# Substitutions in a nanobody modelled against a DUF465 domain-containing protein

The starting design was a 125-residue nanobody, modelled against a helical face of a DUF465 domain-containing protein from Desulfovibrionales. All structures and changes in binding described here came from computation, not experiment.

Target sequence: MEQYELDLITKYGDQDPQIKELWEEHLSLERELERFANKPFLSPQEESQMKEIKKRKLAGKSKLQDLLEEYRKREA

Starting design: DVQLVESGGGSVQAGGSLRLSCAASGKTWLIGIMGWFRQAPGKEREGVAAGFTGSGSTYYADSVKGRFTVSLDNAENTVYLQMNSLKPEDTALYYCAAAGTPPAKGLNAHDYNYWGQGTQVTVSS

Folding the sequences together gives this model.
Amino acid sequence: MEQYELDLITKYGDQDPQIKELWEEHLSLERELERFANKPFLSPQEESQMKEIKKRKLAGKSKLQDLLEEYRKREA
Amino acid sequence: DVQLVESGGGSVQAGGSLRLSCAASGKTWLIGIMGWFRQAPGKEREGVAAGFTGSGSTYYADSVKGRFTVSLDNAENTVYLQMNSLKPEDTALYYCAAAGTPPAKGLNAHDYNYWGQGTQVTVSS
């Protein structure tokens, strides 16, 4: 996430439940990924789990970025 | 925005203990990691300890491992630093810090968005 995106989330997240929900899910997925960060190797099942979490994180991030772009346009 | 307020600093003799607290208020739903940094006179600010909100994952500087414990109360949005076996080199201004997205290494000050005013810890020999 770029700094300008974080600024938009900060500014609009309390008034748009969709922004807040997507951000909270982003944080939850980051915490799930931390389970894998300290492991020297991953089993095939763990690698599949990690890849699935990364896919969900990317999808949620993309959806959040699209929503934030609409708010950015309002500020122009 | 997020406001951070530290407490618990003070003076203690070497070998003693102190417990720092930092309460977050405001838009606390933004916070993914909270931690502690310190700066001694004439030195650069350095990371001490940090923890992810919700997960219990923690990071420690090598100089404090085994002596300091970071913990988080997610319901209160509060981070604690239990400092045991204090040494004169632990003397510093201790800052609470928070970030939205947890940084990859957890103790890089540049990655933290919100900062407290700091609380002084002085350890006499």

Numbering runs sequentially along each chain rather than following an antibody scheme, and substitutions always refer to the binder.

In CDR1, Trp29 lay against target Ile9, Gly13, Asp14, Lys20 and Trp23 and hydrogen-bonded to Asp14. Lys27 formed a salt bridge with the same aspartate and a hydrogen bond to the backbone of target Thr10. Leu30 rested on that threonine, its backbone bonding to target Trp23. In CDR2, Thr53 hydrogen-bonded to target Arg31 and Ser55 leaned on it, while Phe52, Ser57 and Tyr59 gathered around target Glu34.

## 1. Positions 30, 31 and 100

Changing leucine 30 to valine, isoleucine 31 to valine and glycine 100 to serine was predicted to impair binding. The mutant could not be placed reliably on the target. Ile31 and Gly100 had made only marginal contact, whereas Leu30 had covered target Thr10, which a shorter valine may reach less well.

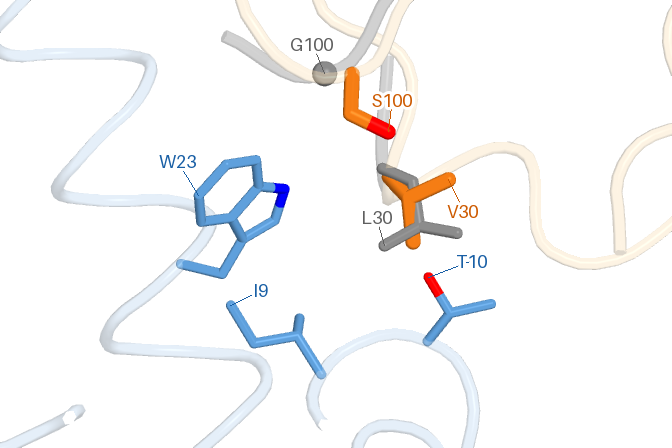
Leucine 30 to valine and glycine 100 to serine near target Ile9, Thr10 and Trp23, with old side chains gray, new ones orange and target residues blue. The close-ups each come from a single predicted structure, whose polar contacts are dashed; the text follows the consensus of the predictions, so the two can differ.

## 2. Positions 27, 54 and 113

A mutant combining lysine 27 to serine, glycine 54 to asparagine and asparagine 113 to glutamate came out behind the starting design in the prediction. Its pose was uncertain. Serine cannot reproduce the salt bridge from Lys27 to target Asp14, although the other substitutions, at the fringe near target Arg31 and Gln3, may have contributed.

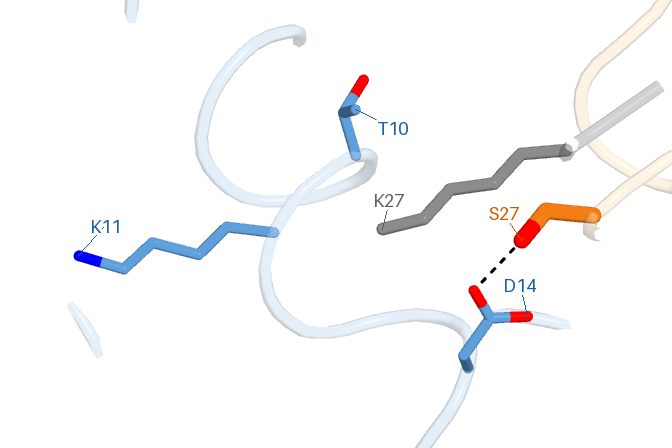
Lysine 27 to serine, with target Thr10, Lys11 and Asp14.

## 3. Positions 32, 52 and 100

Glycine 32 to asparagine, phenylalanine 52 to leucine and glycine 100 to phenylalanine together gave a predicted loss. No dependable arrangement emerged. Both glycines had grazed target Leu27, so enlarging them may have crowded that spot, while the ring resting on target Glu34 was also removed.

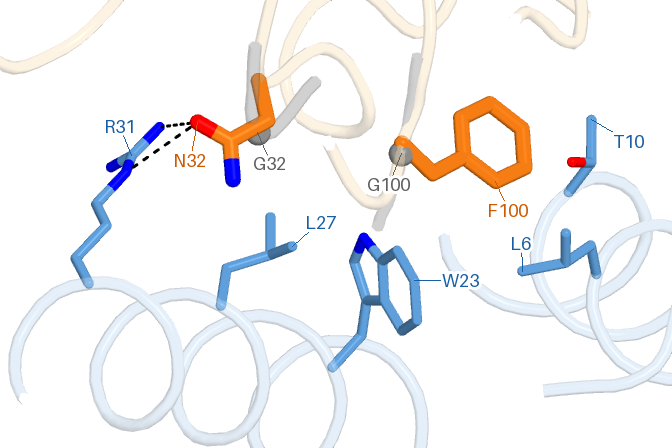
Glycine 100 to phenylalanine and glycine 32 to asparagine, with target Trp23, Leu27 and Arg31.

## 4. Position 52

Phenylalanine 52 to histidine made the nanobody less likely to bind, by the model. Phe52 had lain against target Glu34, and the mutant had no settled pose. This suggested that the position favored a nonpolar surface, perhaps to cover the glutamate's hydrocarbon stem, over a polar ring.

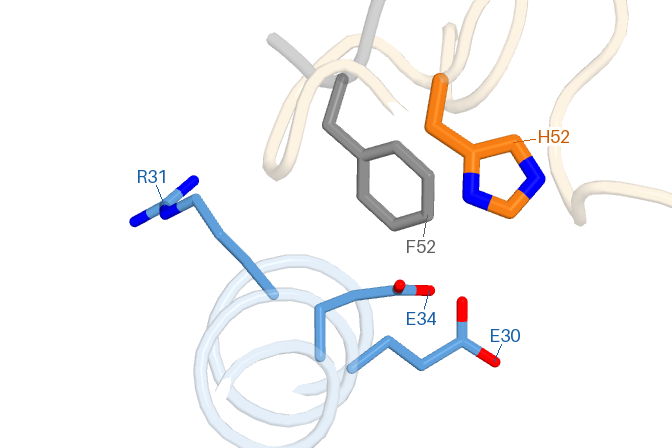
Phenylalanine 52 to histidine, with target Glu30, Arg31 and Glu34.

## 5. Positions 30, 59 and 101

Leucine 30 to glutamine, tyrosine 59 to aspartate and threonine 101 to isoleucine were jointly predicted to diminish binding. The docking was unreliable. Aspartate replaced a hydrogen-bond partner of target Glu34 with a like charge, and glutamine made the contact with target Thr10 more polar. Either could have been costly, as could the change at the lightly engaged Thr101.

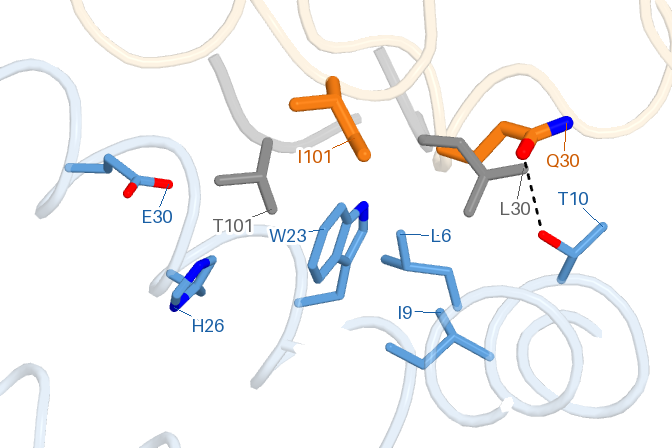
Leucine 30 to glutamine and threonine 101 to isoleucine, with target Leu6, Thr10, Trp23 and Glu30.

## 6. Position 32

On its own, glycine 32 to asparagine came out behind in the prediction. Gly32 had only brushed target Leu27, and with no trustworthy pose for the mutant, the contacts offered no explanation.

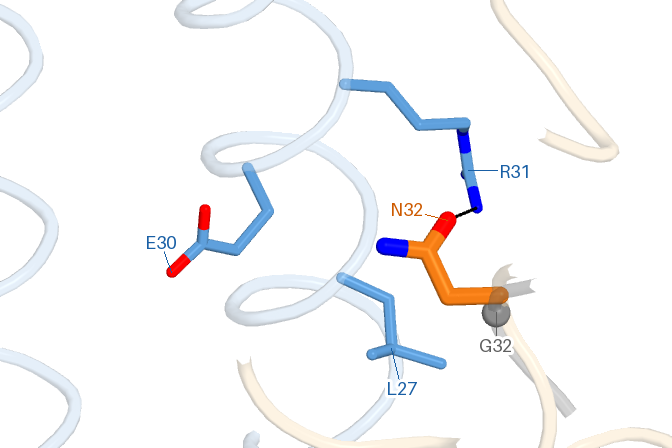
Glycine 32 to asparagine, with target Leu27, Glu30 and Arg31.

## 7. Positions 27, 55 and 57

A predicted loss followed from lysine 27 to arginine, serine 55 to glutamate and serine 57 to arginine. In principle, the charges complemented target Asp14, Arg31 and Glu34, respectively, yet no convincing complex formed. The larger side chains may have fitted poorly, and the starting design remained the best so far.

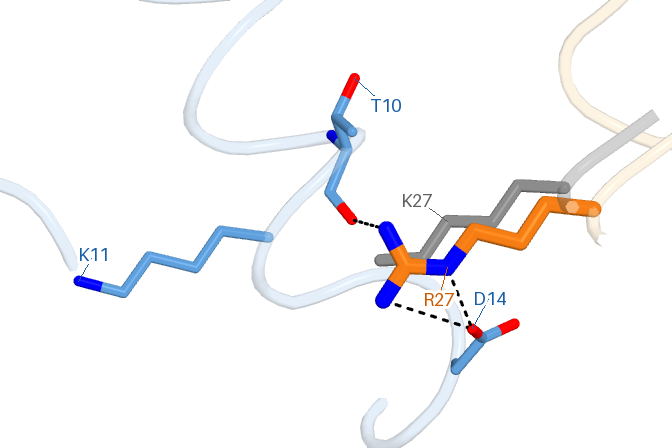
Lysine 27 to arginine, with target Thr10, Lys11 and Asp14.

## 8. Position 52

Phenylalanine 52 to isoleucine left predicted binding about unchanged. Isoleucine took over the contact with target Glu34, while binder Ser57 lost its own. An aromatic ring therefore seemed unnecessary here, but the substitution was not kept.

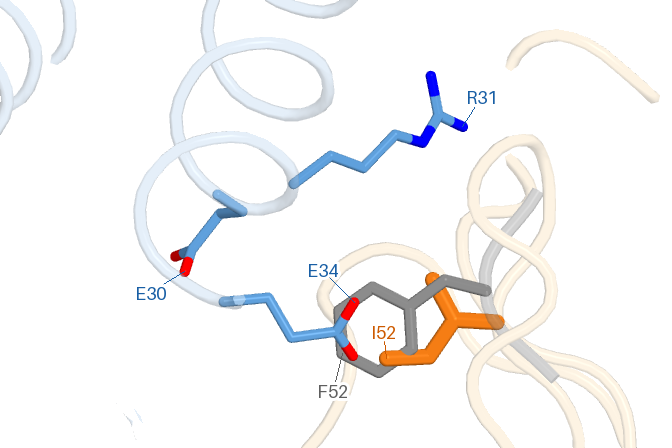
Phenylalanine 52 to isoleucine, with target Glu30, Arg31 and Glu34.

## 9. Positions 54 and 57

Glycine 54 to lysine with serine 57 to leucine was predicted to boost binding. Lys54, like the glycine, only skimmed target Arg31, and Leu57 kept the contact with target Glu34 using a larger nonpolar side chain. In CDR3, Thr101 and Pro102 settled onto target Leu6, and Pro103 onto target Trp23. This broader footprint may have outweighed the loss of the salt bridge between binder Lys27 and target Asp14. The mutant became the best design so far.

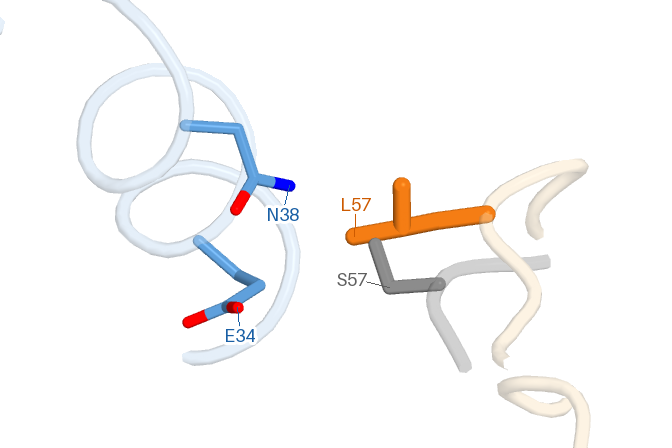
Serine 57 to leucine, with target Glu34 and Asn38.

## 10. Positions 32 and 59

With glycine 32 to phenylalanine and tyrosine 59 to asparagine, the design came out far behind in the prediction. It lacked a credible pose. A bulky ring may not have fitted beside target Leu27 and Arg31, and asparagine was probably too short to preserve the tyrosine's hydrogen bond to target Glu34.

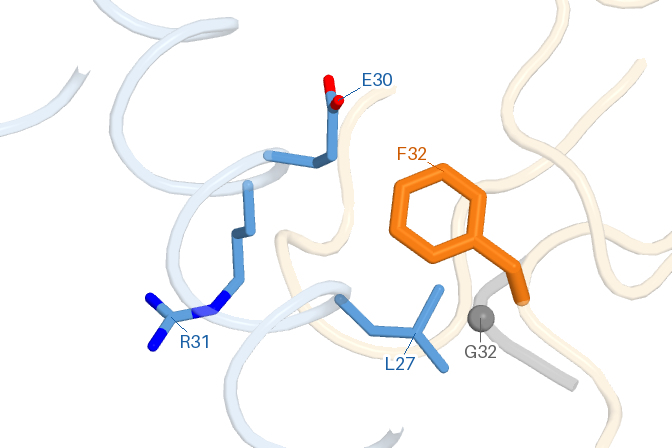
Glycine 32 to phenylalanine, with target Leu27, Glu30 and Arg31.

## 11. Positions 32, 100 and 103

Glycine 32 to asparagine, glycine 100 to methionine and proline 103 to glutamate produced a predicted gain, and all three were carried forward. Where the glycines had made little contact, Asn32 met target Leu27 and hydrogen-bonded to Arg31, and flexible, nonpolar Met100 lay across target Leu6 and Trp23. Glu103 exchanged the proline's contacts with target Trp23 and Leu27 for a hydrogen bond to the backbone of target Met1, despite the like charge of target Glu30 nearby.

CDR2 also rearranged. Lys54 reached target Leu27 and Ser28, and Ser55 met target Arg31, while Phe52 and Leu57 left target Glu34 and Thr53 lost its backbone bond to Arg31. No single substitution could be credited. Since Asn32 alone had been unfavorable in the starting design, its effect probably depended on its neighbors.

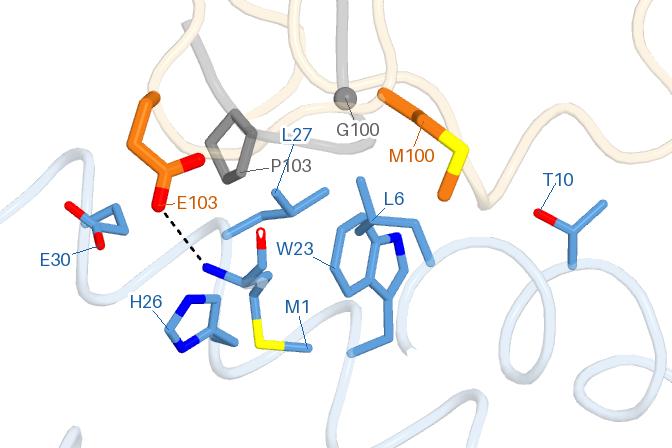
Proline 103 to glutamate and glycine 100 to methionine, with target Met1, Leu6, Trp23 and Glu30.

## 12. Positions 29 and 103

Tryptophan 29 to threonine plus glutamate 103 to methionine was predicted to impair binding severely. The model found no secure placement. Threonine could hardly fill the space the indole had occupied among target Ile9, Gly13, Asp14, Lys20 and Trp23. That seemed the likelier cause, though methionine also removed the side chain that had bonded to target Met1.

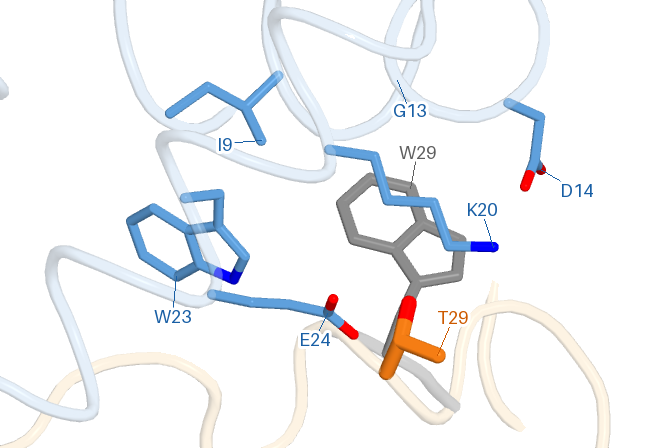
Tryptophan 29 to threonine, laid onto the earlier design's pose, with target Ile9, Asp14, Lys20 and Trp23.

## 13. Position 31

Isoleucine 31 to leucine came out ahead in the prediction and gave the new best design so far. Both side chains made only glancing contact with target Leu27, so the contacts did not explain the gain. Leucine may have suited the shape of CDR1 better.

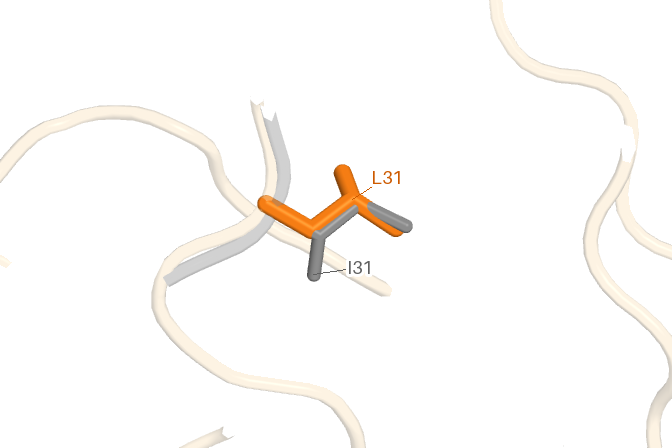
Isoleucine 31 to leucine, with no target residue close enough to be drawn.

## 14. Positions 105 and 106

The mutant carrying lysine 105 to aspartate and glycine 106 to histidine was less likely to bind, by the model. Lys105 had lain just within reach of target Glu34, whereas neither new residue held a lasting contact. Binder Glu103 lost its bond to target Met1, although Lys27 regained its salt bridge to target Asp14. Reversing the charge near a glutamate was a plausible cause.

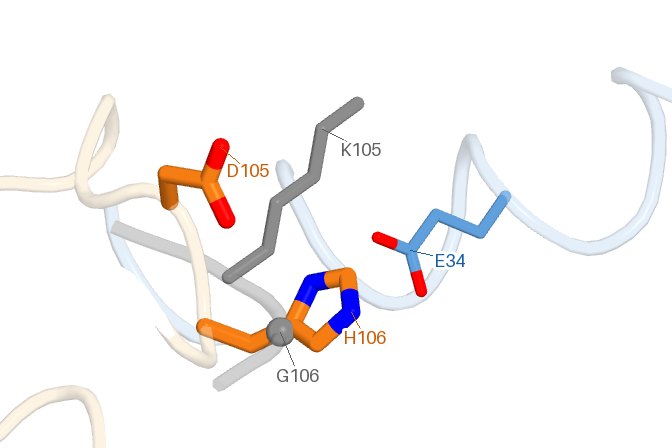
Lysine 105 to aspartate and glycine 106 to histidine, with target Glu34.

## 15. Position 102

Proline 102 to alanine was predicted to diminish binding. Proline had nestled against target Trp23, His26 and Leu27, with a backbone hydrogen bond to Arg31, whereas alanine met only target Glu30. Binder Leu57 returned to target Glu34, but Lys54 lost a salt bridge to target Glu24, and Glu103 its bond to target Met1. The proline ring probably supplied both surface and loop rigidity.

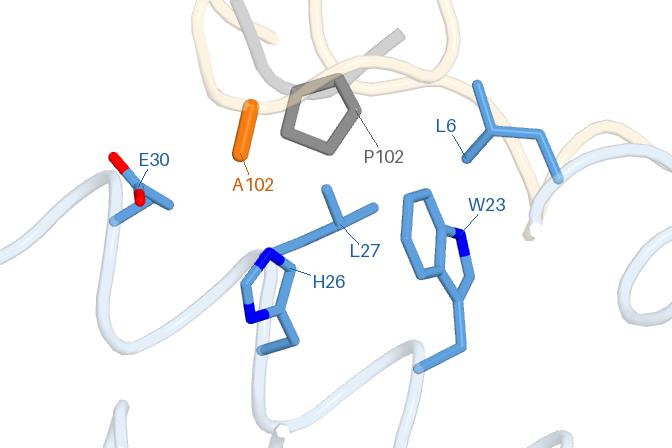
Proline 102 to alanine, with target Trp23, His26, Leu27 and Glu30.

## 16. Positions 32, 54 and 105

A large predicted loss accompanied asparagine 32 to tyrosine, lysine 54 to tyrosine and lysine 105 to leucine. The binding mode was unresolved. The substitutions removed the asparagine bonded to target Arg31 and the positive charges near target Glu24 and Glu34. As with phenylalanine earlier, a ring at position 32 may have been too large.

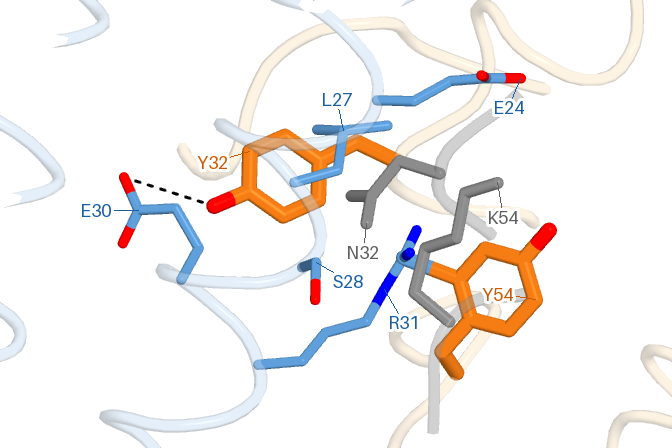
Asparagine 32 to tyrosine and lysine 54 to tyrosine, with target Glu24, Leu27, Ser28 and Arg31.

## 17. Positions 52 and 106

Phenylalanine 52 to isoleucine with glycine 106 to histidine was predicted to improve binding, and both were kept. Phe52 had by then touched only target Arg31, while Ile52 spanned Arg31 and Glu34. Binder Thr53 recovered its hydrogen bonds to that arginine, and Lys54 moved against it. In exchange, Asn32 lost its bond to target Arg31, Lys54 its salt bridge to target Glu24, and Asp1 its contact with target Thr10. His106 made no persistent contact, which pointed toward isoleucine, but that substitution had been neutral earlier and neither was tested alone in this background.

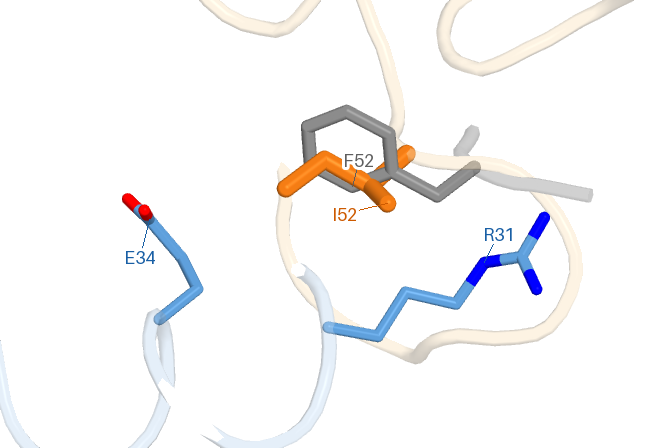
Phenylalanine 52 to isoleucine, with target Arg31 and Glu34.

## The best design and what the target favored

Mutant 17 was the best overall, coming out far ahead of the starting design in the prediction, with a confidently modelled interface. It carried Leu31, Asn32, Ile52, Lys54, Leu57, Met100, Glu103 and His106.

Final design: DVQLVESGGGSVQAGGSLRLSCAASGKTWLLNIMGWFRQAPGKEREGVAAGITKSGLTYYADSVKGRFTVSLDNAENTVYLQMNSLKPEDTALYYCAAAMTPEAKHLNAHDYNYWGQGTQVTVSS

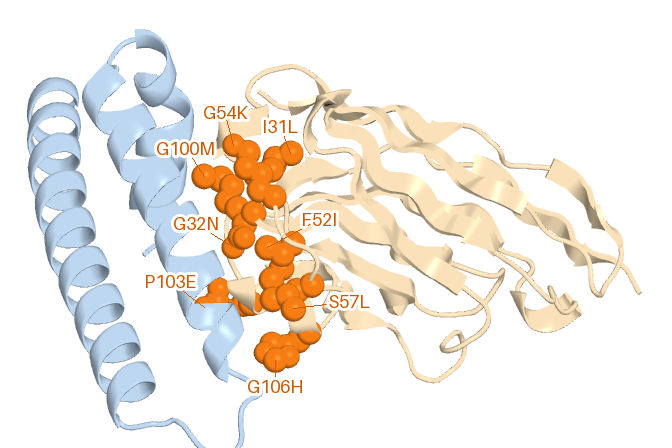
The whole final complex, with the target pale blue, the binder pale orange and side chains that differ from the start as orange spheres.

Around target Ile9, Thr10, Asp14 and Trp23, the predictions favored keeping the CDR1 trio of a large aromatic Trp29, a nonpolar Leu30 and a hydrogen-bonding Lys27. At target Leu6 and Trp23, they favored nonpolar coverage from Met100, supported by Thr101. Rigid Pro102 was preferred to alanine, and leucine to isoleucine at position 31.

At target Arg31 and Glu34, the favored design combined nonpolar Ile52 and Leu57 with hydrogen bonds from Thr53 and Tyr59. Lys54 lay along the arginine, Lys105 formed a salt bridge with the glutamate, and the modestly sized Asn32 rested on target Leu27.

The predictions argued against histidine at position 52 and, on evidence from combined substitutions only, against shrinking Trp29 or Tyr59, placing an aromatic ring at position 32, or bringing acidic side chains near target Glu34.